# Fitting an antibody to the helical face of HPr

The helical face of the phosphocarrier protein HPr poses a mixed chemical problem. Small alanines and larger hydrophobic side chains lie among amides and charges of both signs. A binder has to cover the nonpolar surface while leaving each polar group with either a partner or access to water.

The target sequence is: MSEANGQPLVRELPILNKKGLHARASAKFVQTVENFPDAEVKVTRNGETVHGSSIMGLMMLSAGIGSSITVETSGAQAAEAMAAIEALLADRFHEEE

The starting binder is an antibody Fv with a heavy and a light chain: VH: QVKLVQSGAEVKKPGASVKVSCKASGYNFDIYEIAWVRQAPGQGLEWIGEILPLFEDTNYAQKFQGRATMTADTSTSTVYMELSSLRSEDTAVYYCARIKVPYPRLDVWGQGTTVTVSS VL: DIQMTQSPSSLSASVGDRVTITCQASQDISSYLNWYQQKPGKAPKLLIYYANKLQSGVPSRFSGSGSGTDYTFTISSLQPEDIATYYCQQSKKSVWTFGGGTKVEIK

Modelled complex:
Amino acid sequence: MSEANGQPLVRELPILNKKGLHARASAKFVQTVENFPDAEVKVTRNGETVHGSSIMGLMMLSAGIGSSITVETSGAQAAEAMAAIEALLADRFHEEE
Amino acid sequence: QVKLVQSGAEVKKPGASVKVSCKASGYNFDIYEIAWVRQAPGQGLEWIGEILPLFEDTNYAQKFQGRATMTADTSTSTVYMELSSLRSEDTAVYYCARIKVPYPRLDVWGQGTTVTVSS
Amino acid sequence: DIQMTQSPSSLSASVGDRVTITCQASQDISSYLNWYQQKPGKAPKLLIYYANKLQSGVPSRFSGSGSGTDYTFTISSLQPEDIATYYCQQSKKSVWTFGGGTKVEIK
């Protein structure tokens, strides 16, 4: 297996939607992660790290508007996964506010 | 192979209700929103609403608020759309479709269910 | 609601012709615009999303462009199997809305 894409990417991403990582937003996050089966995604806030595929984990981070989360992606699709996650958060999880 | 399979055609009288099913397979049913869209004969596409199955979290177009009810059964991976107080103008093909993100779009569609409302 | 104005409502073209369809939103939709193909008696099929991204499995003769309120869908070389009605749809703001459709025929 190639080692060319084994370096993790880490980004601090702001929470821009009014409701933060509530149920619908967390479901969209997990759905986005699932598009990249060759990427592993971890999300950290206030010292707590959860798997990016865990809706309950994401919700328990309690990330509200104005806070941020640290996203780490690794594996063959790390760059694609990070780009997709950035797009989702930048558009406020496709919520109007 | 993501797939949405809908229930069969329905013929209803004005004032009745209809309940259309949409059975999903090949993906994580709980976390993808399902949209409902209809198409009257010879007409374009009209949004009805969407549901997130995991929590039965729904959103309806204003035109259908109070008449449309969406539910989900996670044990059978099936969503339902019920339309009440039917009128002749509700005659249409009703589609379910999966909402894919990021960049929201309807990436997989059911085959459609014809609902005919006639007196 | 965001109104989507699609033109023309119908067109006829020859096999091999370049076909262009336009879609205008009543407000900025920031490239959250999708294109669907619907053949007679069939469900719609996604072709293009986010203005210019090609859905997996869709032939490269289909493309999209535009930004803001103005969007364009192009078939670079029309094929017989492209006889269909094409719809644009904005996904920026709930309620999601569709254009009126463009019926494409072979002359």

Residues are numbered sequentially along each chain, without an antibody numbering scheme. Binder residues are marked heavy-chain or light-chain, and all others belong to HPr. Every structure and outcome here is computed, and none has been confirmed by experiment.

In the starting model, heavy-chain CDR-H1 and CDR-H2 cover the helix running from Ala23 to Asn35. CDR-H3 reaches from there to Ala84, Ala87 and His94, while the light chain meets Asp91 and Glu96. Each step is compared with the parent, the best design up to that point.

## 1. Heavy-chain I31V

With heavy-chain I31V, the design scores far above the parent. Heavy-chain Ile31, in CDR-H1, rests against Val30, Gln31 and Ile55. Valine keeps all of these contacts, adds Ala27, and forms a backbone hydrogen bond with Gln31.

Both side chains are hydrophobic and beta-branched, but valine is one carbon smaller. The likely explanation is that it lets the loop settle closer to the helix while still covering the nonpolar patch. This design becomes the parent.

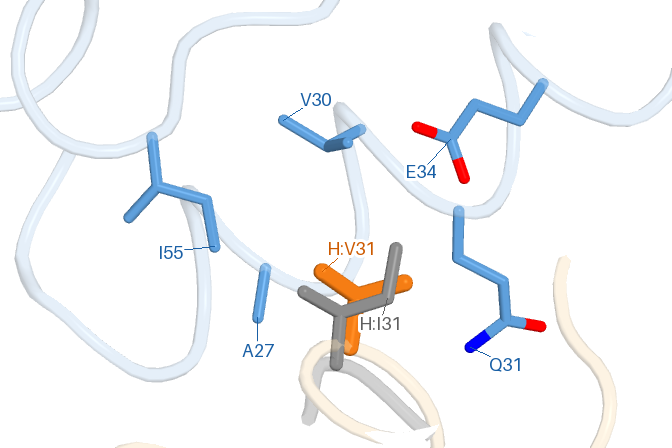
Heavy-chain I31V near Ala27, Val30, Gln31 and Ile55, with the old side chain in gray, the new one in orange and target residues in blue. Dashes in these pictures mark polar contacts in a single prediction; only those that persist from model to model count as bonds in the text.

## 2. Light-chain K93R

Light-chain K93R leaves computed binding about the same. In CDR-L3, the lysine lies against Glu96, whereas the arginine only grazes it. The positive charge is conserved, and the looser contact with this target loop seems to cost little. The parent is unchanged.

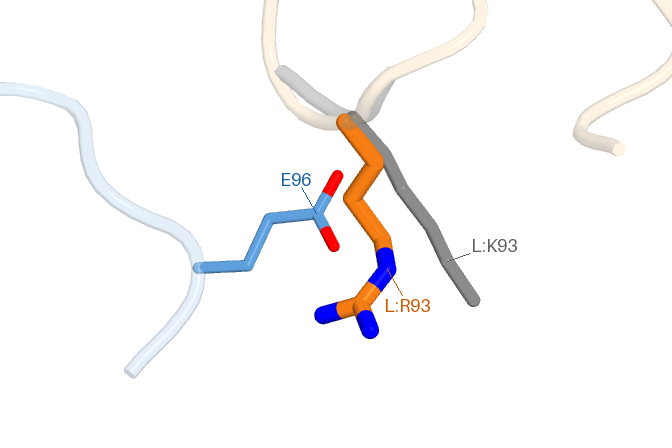
Light-chain K93R beside Glu96.

## 3. Heavy-chain Y32L/E33Y/L54V/Y103M

Heavy-chain Y32L/E33Y/L54V/Y103M makes the design far less likely to bind, by the model. No reliable complex emerges, so only the parent's contacts can be described. There, heavy-chain Tyr32 lies against Gln31 and hydrogen-bonds to Asn35, and heavy-chain Glu33 forms a salt bridge with Arg24. Heavy-chain Leu54 touches Ile55, while heavy-chain Tyr103 covers Ala87 and makes a backbone hydrogen bond with His94.

Removing a charge partner for Arg24 is a plausible cause. However, all the heavy-chain CDRs change at once, and no single mutation can be blamed. The set is discarded.

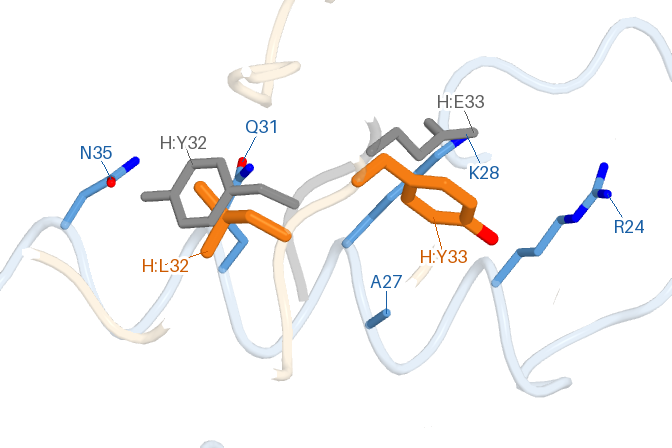
Heavy-chain Y32L/E33Y near Arg24, Gln31 and Asn35.

## 4. Heavy-chain D57T/P102K

Under heavy-chain D57T/P102K, computed binding goes down sharply, and the model cannot place the antibody with confidence. In the parent, heavy-chain Asp57 of CDR-H2 lies against Arg24, forming a salt bridge and a backbone hydrogen bond. Heavy-chain Pro102 of CDR-H3 nestles among Thr32, Ala84 and Leu88.

Threonine removes the negative charge. Lysine brings a long, charged side chain to a largely nonpolar spot and gives up proline's restraint on the loop. That mismatch may be the greater problem, but the mutations are not tested separately, and neither is kept.

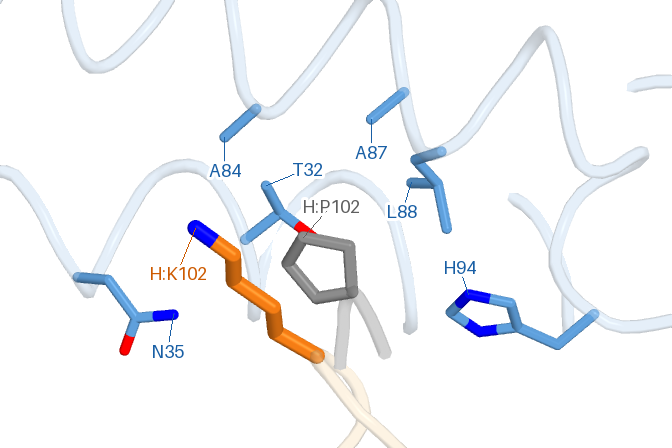
Heavy-chain P102K near Thr32, Ala84 and Leu88.

## 5. Light-chain Y32H/W96Y

The light-chain Y32H/W96Y design scores above the parent. Light-chain Tyr32, in CDR-L1, both leans on Asp91 and hydrogen-bonds to it. Histidine keeps the hydrogen bond with a smaller ring, offering an NH donor that suits a carboxylate.

Neither tryptophan nor tyrosine at light-chain position 96 makes a lasting target contact, and light-chain Ser94 loses its backbone hydrogen bond to Glu96. The contacts therefore do not explain the gain. Both mutations are carried forward.

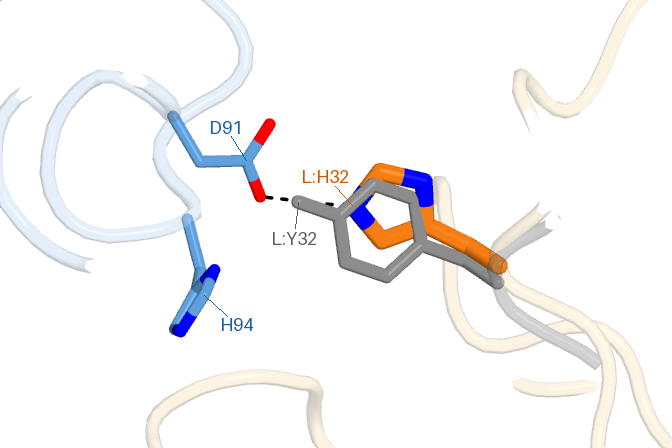
Light-chain Y32H near Asp91 and His94.

## 6. Heavy-chain E56G with light-chain K93R

Combining heavy-chain E56G with light-chain K93R produces no clear change in computed binding. Heavy-chain position 56, in CDR-H2, has no persistent target contact as either residue. The light-chain arginine lies against Glu96 and this time adds a salt bridge, while heavy-chain Asn28 loses its close packing against Glu34.

An exposed ion pair competes with water, which may be why the new bridge brings no evident benefit. The parent stays.

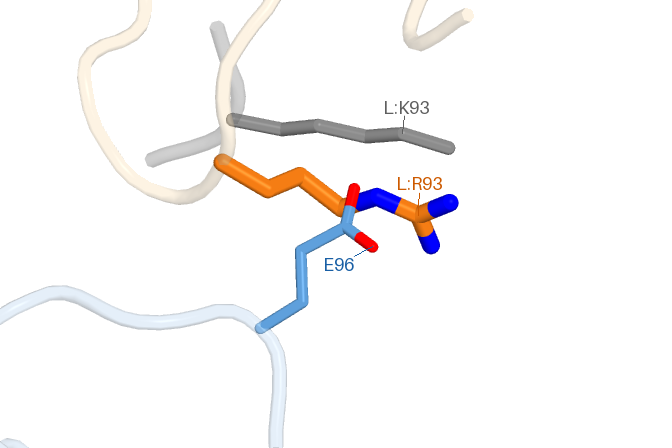
Light-chain K93R and the target's Glu96.

## 7. Heavy-chain D57Q/K100T

Heavy-chain D57Q/K100T scores below the parent. Glutamine at heavy-chain position 57 keeps the backbone hydrogen bond to Arg24, but an ordinary hydrogen bond replaces the aspartate's salt bridge and packing. In CDR-H3, heavy-chain Lys100 only brushes Gln31 and Asn35, and threonine retains just the faint contact with Gln31.

A looser fit around Arg24 could explain the decline, although the second mutation may contribute. Both are dropped.

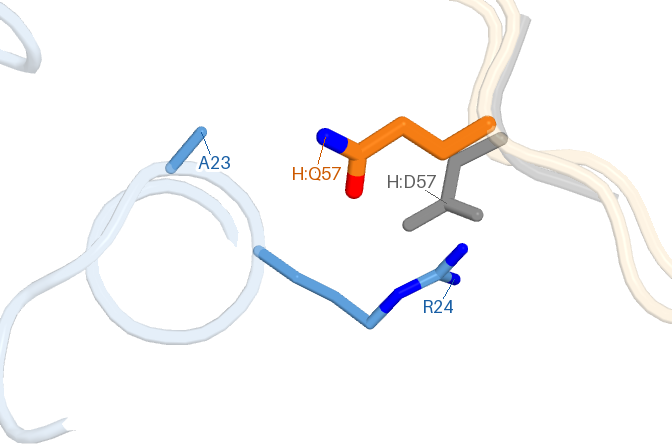
Heavy-chain D57Q near Ala23 and Arg24.

## 8. Heavy-chain Y32S

After heavy-chain Y32S, the design scores level with the parent. The tyrosine's packing on Gln31 and hydrogen bond to Asn35 give way to a serine hydrogen bond with Gln31. Heavy-chain Val101 gains a backbone hydrogen bond to Asn35, while heavy-chain Val31 loses its own to Gln31.

These target amides can both donate and accept hydrogen bonds, and they appear to change partners at little cost. The large ring seems dispensable, but the parent keeps it.

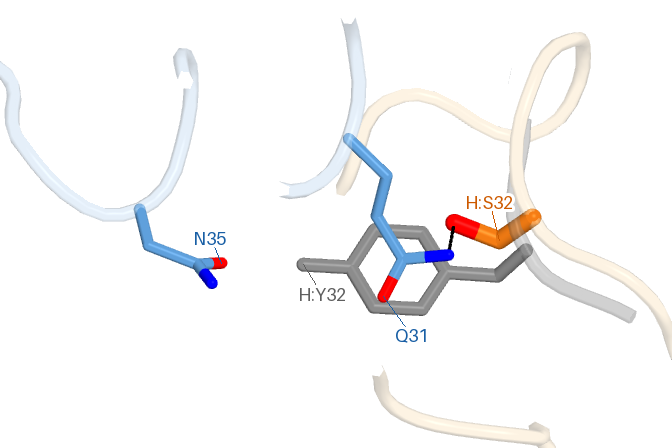
Heavy-chain Y32S near Gln31 and Asn35.

## 9. Heavy-chain D30G/L52Q/E56G/D57L

With heavy-chain D30G/L52Q/E56G/D57L, computed binding goes up. Heavy-chain positions 30 and 56 have no stable target contact before or after becoming glycine. Heavy-chain Leu52 lies against Arg24 and Ala27, which its glutamine replacement only skims. Heavy-chain Leu57 gives up the aspartate's salt bridge but preserves both the packing and the backbone hydrogen bond at Arg24. Elsewhere, heavy-chain Phe55 gains contact with Ile55, and heavy-chain Val31 loses Ala27.

Arginine has a hydrocarbon stem that leucine can cover. Aspartate and leucine both pack against Arg24, whereas the glutamine of step 7 does not, so fit may matter more than charge at this position. The glycines could also help the loops adjust. Credit belongs to the whole set, which defines the new parent.

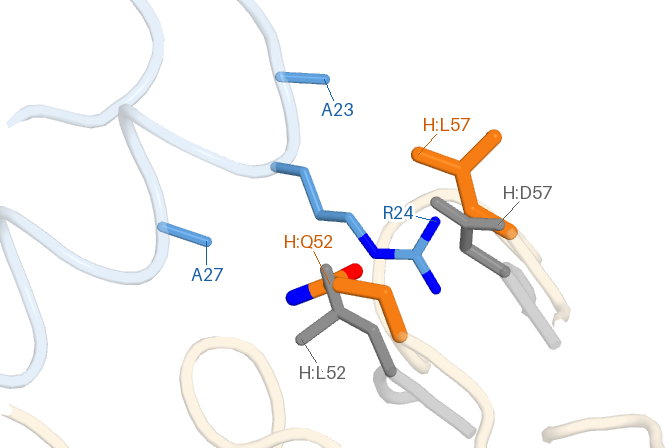
Heavy-chain L52Q/D57L near Ala23, Arg24 and Ala27.

## 10. Heavy-chain N28H

By the model, heavy-chain N28H leaves the design about as likely to bind as the parent. Asparagine and histidine at this CDR-H1 position each touch Glu34 and hydrogen-bond to it, so either donor seems adequate. Heavy-chain Val31 loses contact with Ile55 without an evident penalty. The asparagine stays.

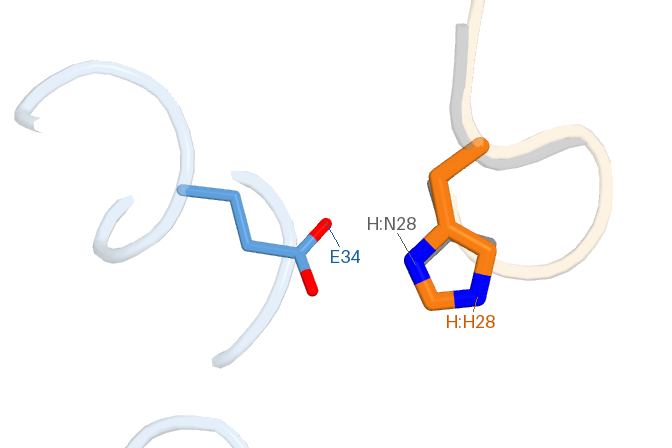
Heavy-chain N28H beside Glu34.

## 11. Heavy-chain Y103E with light-chain H32F

Pairing heavy-chain Y103E with light-chain H32F sends computed binding down. The glutamate keeps the backbone hydrogen bond to His94 but loses the tyrosine's cover over Ala87. The phenylalanine lies against Asp91 and His94, yet its ring cannot supply the hydrogen bond that histidine and tyrosine make with Asp91.

Each mutation is a plausible mismatch: one puts a charge by a nonpolar surface, and the other takes a donor from a carboxylate. Their effects cannot be separated, and neither is retained.

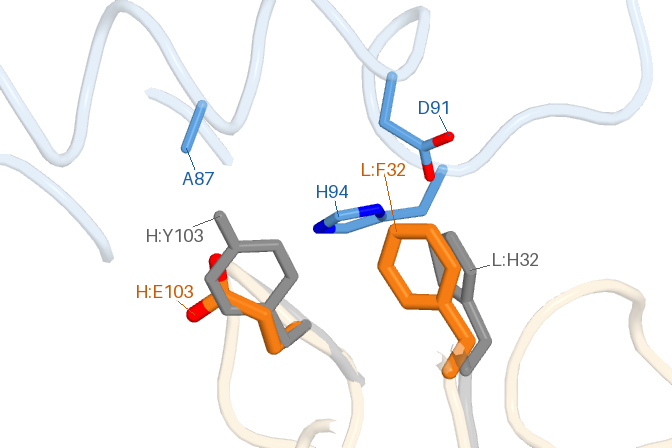
Heavy-chain Y103E and light-chain H32F near Ala87, Asp91 and His94.

## 12. Light-chain K92D

Light-chain K92D scores about even with the parent. This CDR-L3 lysine forms a salt bridge with Asp91 in the starting model, but in the parent it hardly reaches that residue. Aspartate makes no regular target contact. Tolerance of a charge reversal suggests that the position now contributes little. The lysine remains.

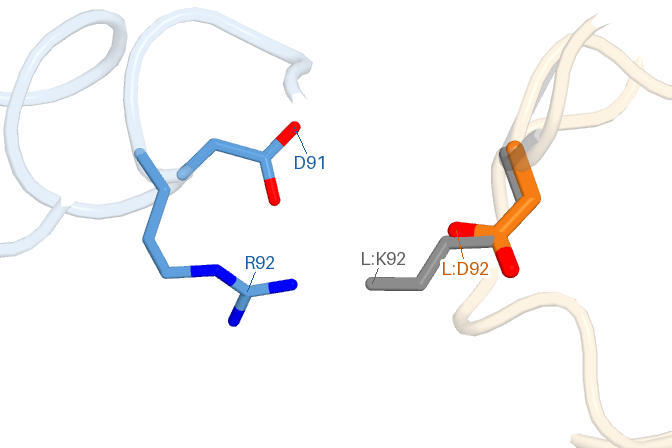
Light-chain K92D near the target's Asp91 and Arg92.

## 13. Heavy-chain V31M/P104Y

Heavy-chain V31M/P104Y makes the design less likely to bind, by the model. Methionine keeps the valine's contacts and adds Ala27, while tyrosine lies against His94 as the proline does.

The contacts around CDR-H3 shift, however. Heavy-chain Val101 exchanges His94 for Leu88, and heavy-chain Pro102 exchanges Thr32 for Ala87. The backbone hydrogen bond to His94 passes from heavy-chain Tyr103 to light-chain Ser91. Losing a proline may disturb the loop's shape, and methionine may be too large where valine already outperforms isoleucine. Either could outweigh the added contacts, and the pair is set aside.

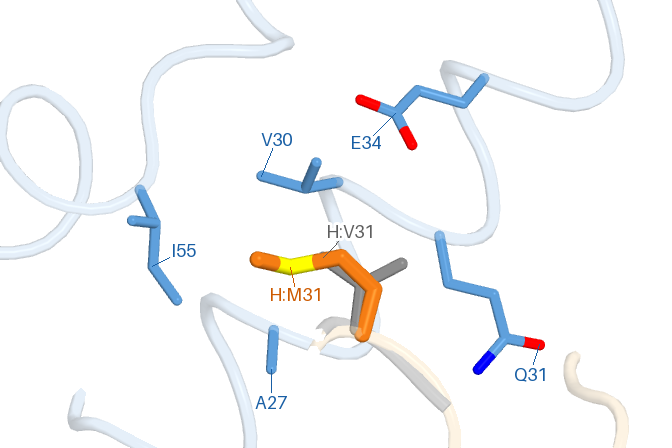
Heavy-chain V31M near Ala27, Val30, Gln31 and Ile55.

## 14. Heavy-chain F55Y

Computed binding holds steady with heavy-chain F55Y. The CDR-H2 phenylalanine rests on Ala23, Ile55 and Met59. Tyrosine keeps Ala23 and Ile55 but loses Met59, and heavy-chain Val31 also parts from Ile55. The added hydroxyl finds no target partner on this hydrophobic patch, though it appears to be tolerated. Phenylalanine is retained.

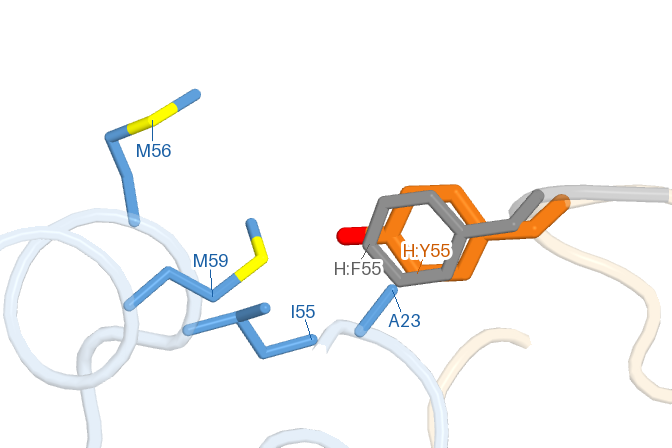
Heavy-chain F55Y near Ala23, Ile55 and Met59.

## 15. Light-chain K93R

Light-chain K93R, applied to the current parent, again scores about the same. Arginine preserves the lysine's contact with Glu96 and adds a salt bridge. Heavy-chain Pro102 gains Ala87, while heavy-chain Val31 loses Ile55 and heavy-chain Phe55 loses Met59. Together with steps 2 and 6, this suggests that arginine offers no advantage here, with or without the bridge. The mutation is not kept.

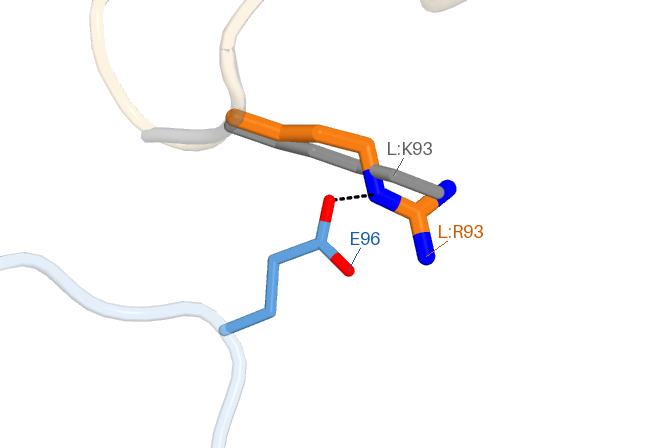
Light-chain K93R next to Glu96.

## The resulting design

The best design is the one from step 9, carrying heavy-chain D30G/I31V/L52Q/E56G/D57L and light-chain Y32H/W96Y. It scores far above the starting antibody, and its interface is predicted with confidence.

Its sequence is: VH: QVKLVQSGAEVKKPGASVKVSCKASGYNFGVYEIAWVRQAPGQGLEWIGEIQPLFGLTNYAQKFQGRATMTADTSTSTVYMELSSLRSEDTAVYYCARIKVPYPRLDVWGQGTTVTVSS VL: DIQMTQSPSSLSASVGDRVTITCQASQDISSHLNWYQQKPGKAPKLLIYYANKLQSGVPSRFSGSGSGTDYTFTISSLQPEDIATYYCQQSKKSVYTFGGGTKVEIK

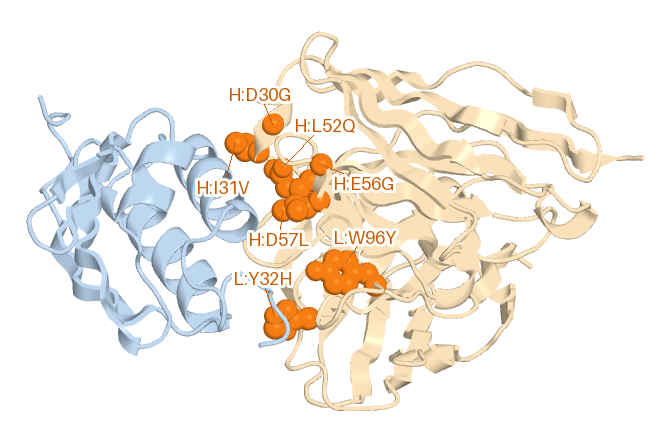
The whole final complex, with HPr in pale blue, the antibody in pale orange and the side chains that differ from the start as orange spheres.

## What this target wants from a binder

The predictions most clearly favor a compact hydrophobic residue, valine, at heavy-chain position 31, against Val30, Gln31 and Ile55. Nearby, an aromatic ring at heavy-chain position 55 covers Ala23 and Ile55. Arg24 is met by the charge of heavy-chain Glu33 and by close packing from heavy-chain position 57, where leucine can serve.

In CDR-H3, the favored designs keep heavy-chain Val101, Pro102, Tyr103 and Pro104, which lay a mostly nonpolar surface across Lys28, Thr32, Ala84, Ala87, Leu88 and His94. They also offer hydrogen-bond donors to the target's acids, from light-chain position 32 to Asp91 and from heavy-chain position 28 to Glu34. Heavy-chain position 32 and light-chain positions 92 and 93 tolerate the single mutations tried, without gain.

The models caution against charges at heavy-chain positions 102 and 103, extra bulk at heavy-chain positions 31 and 104, and removing the polar partners of Arg24 and Asp91 at heavy-chain position 33 and light-chain position 32. These warnings come from combined mutations and remain inferences. Overall, the predictions favor close fit over the helices above additional salt bridges at the edge of the site.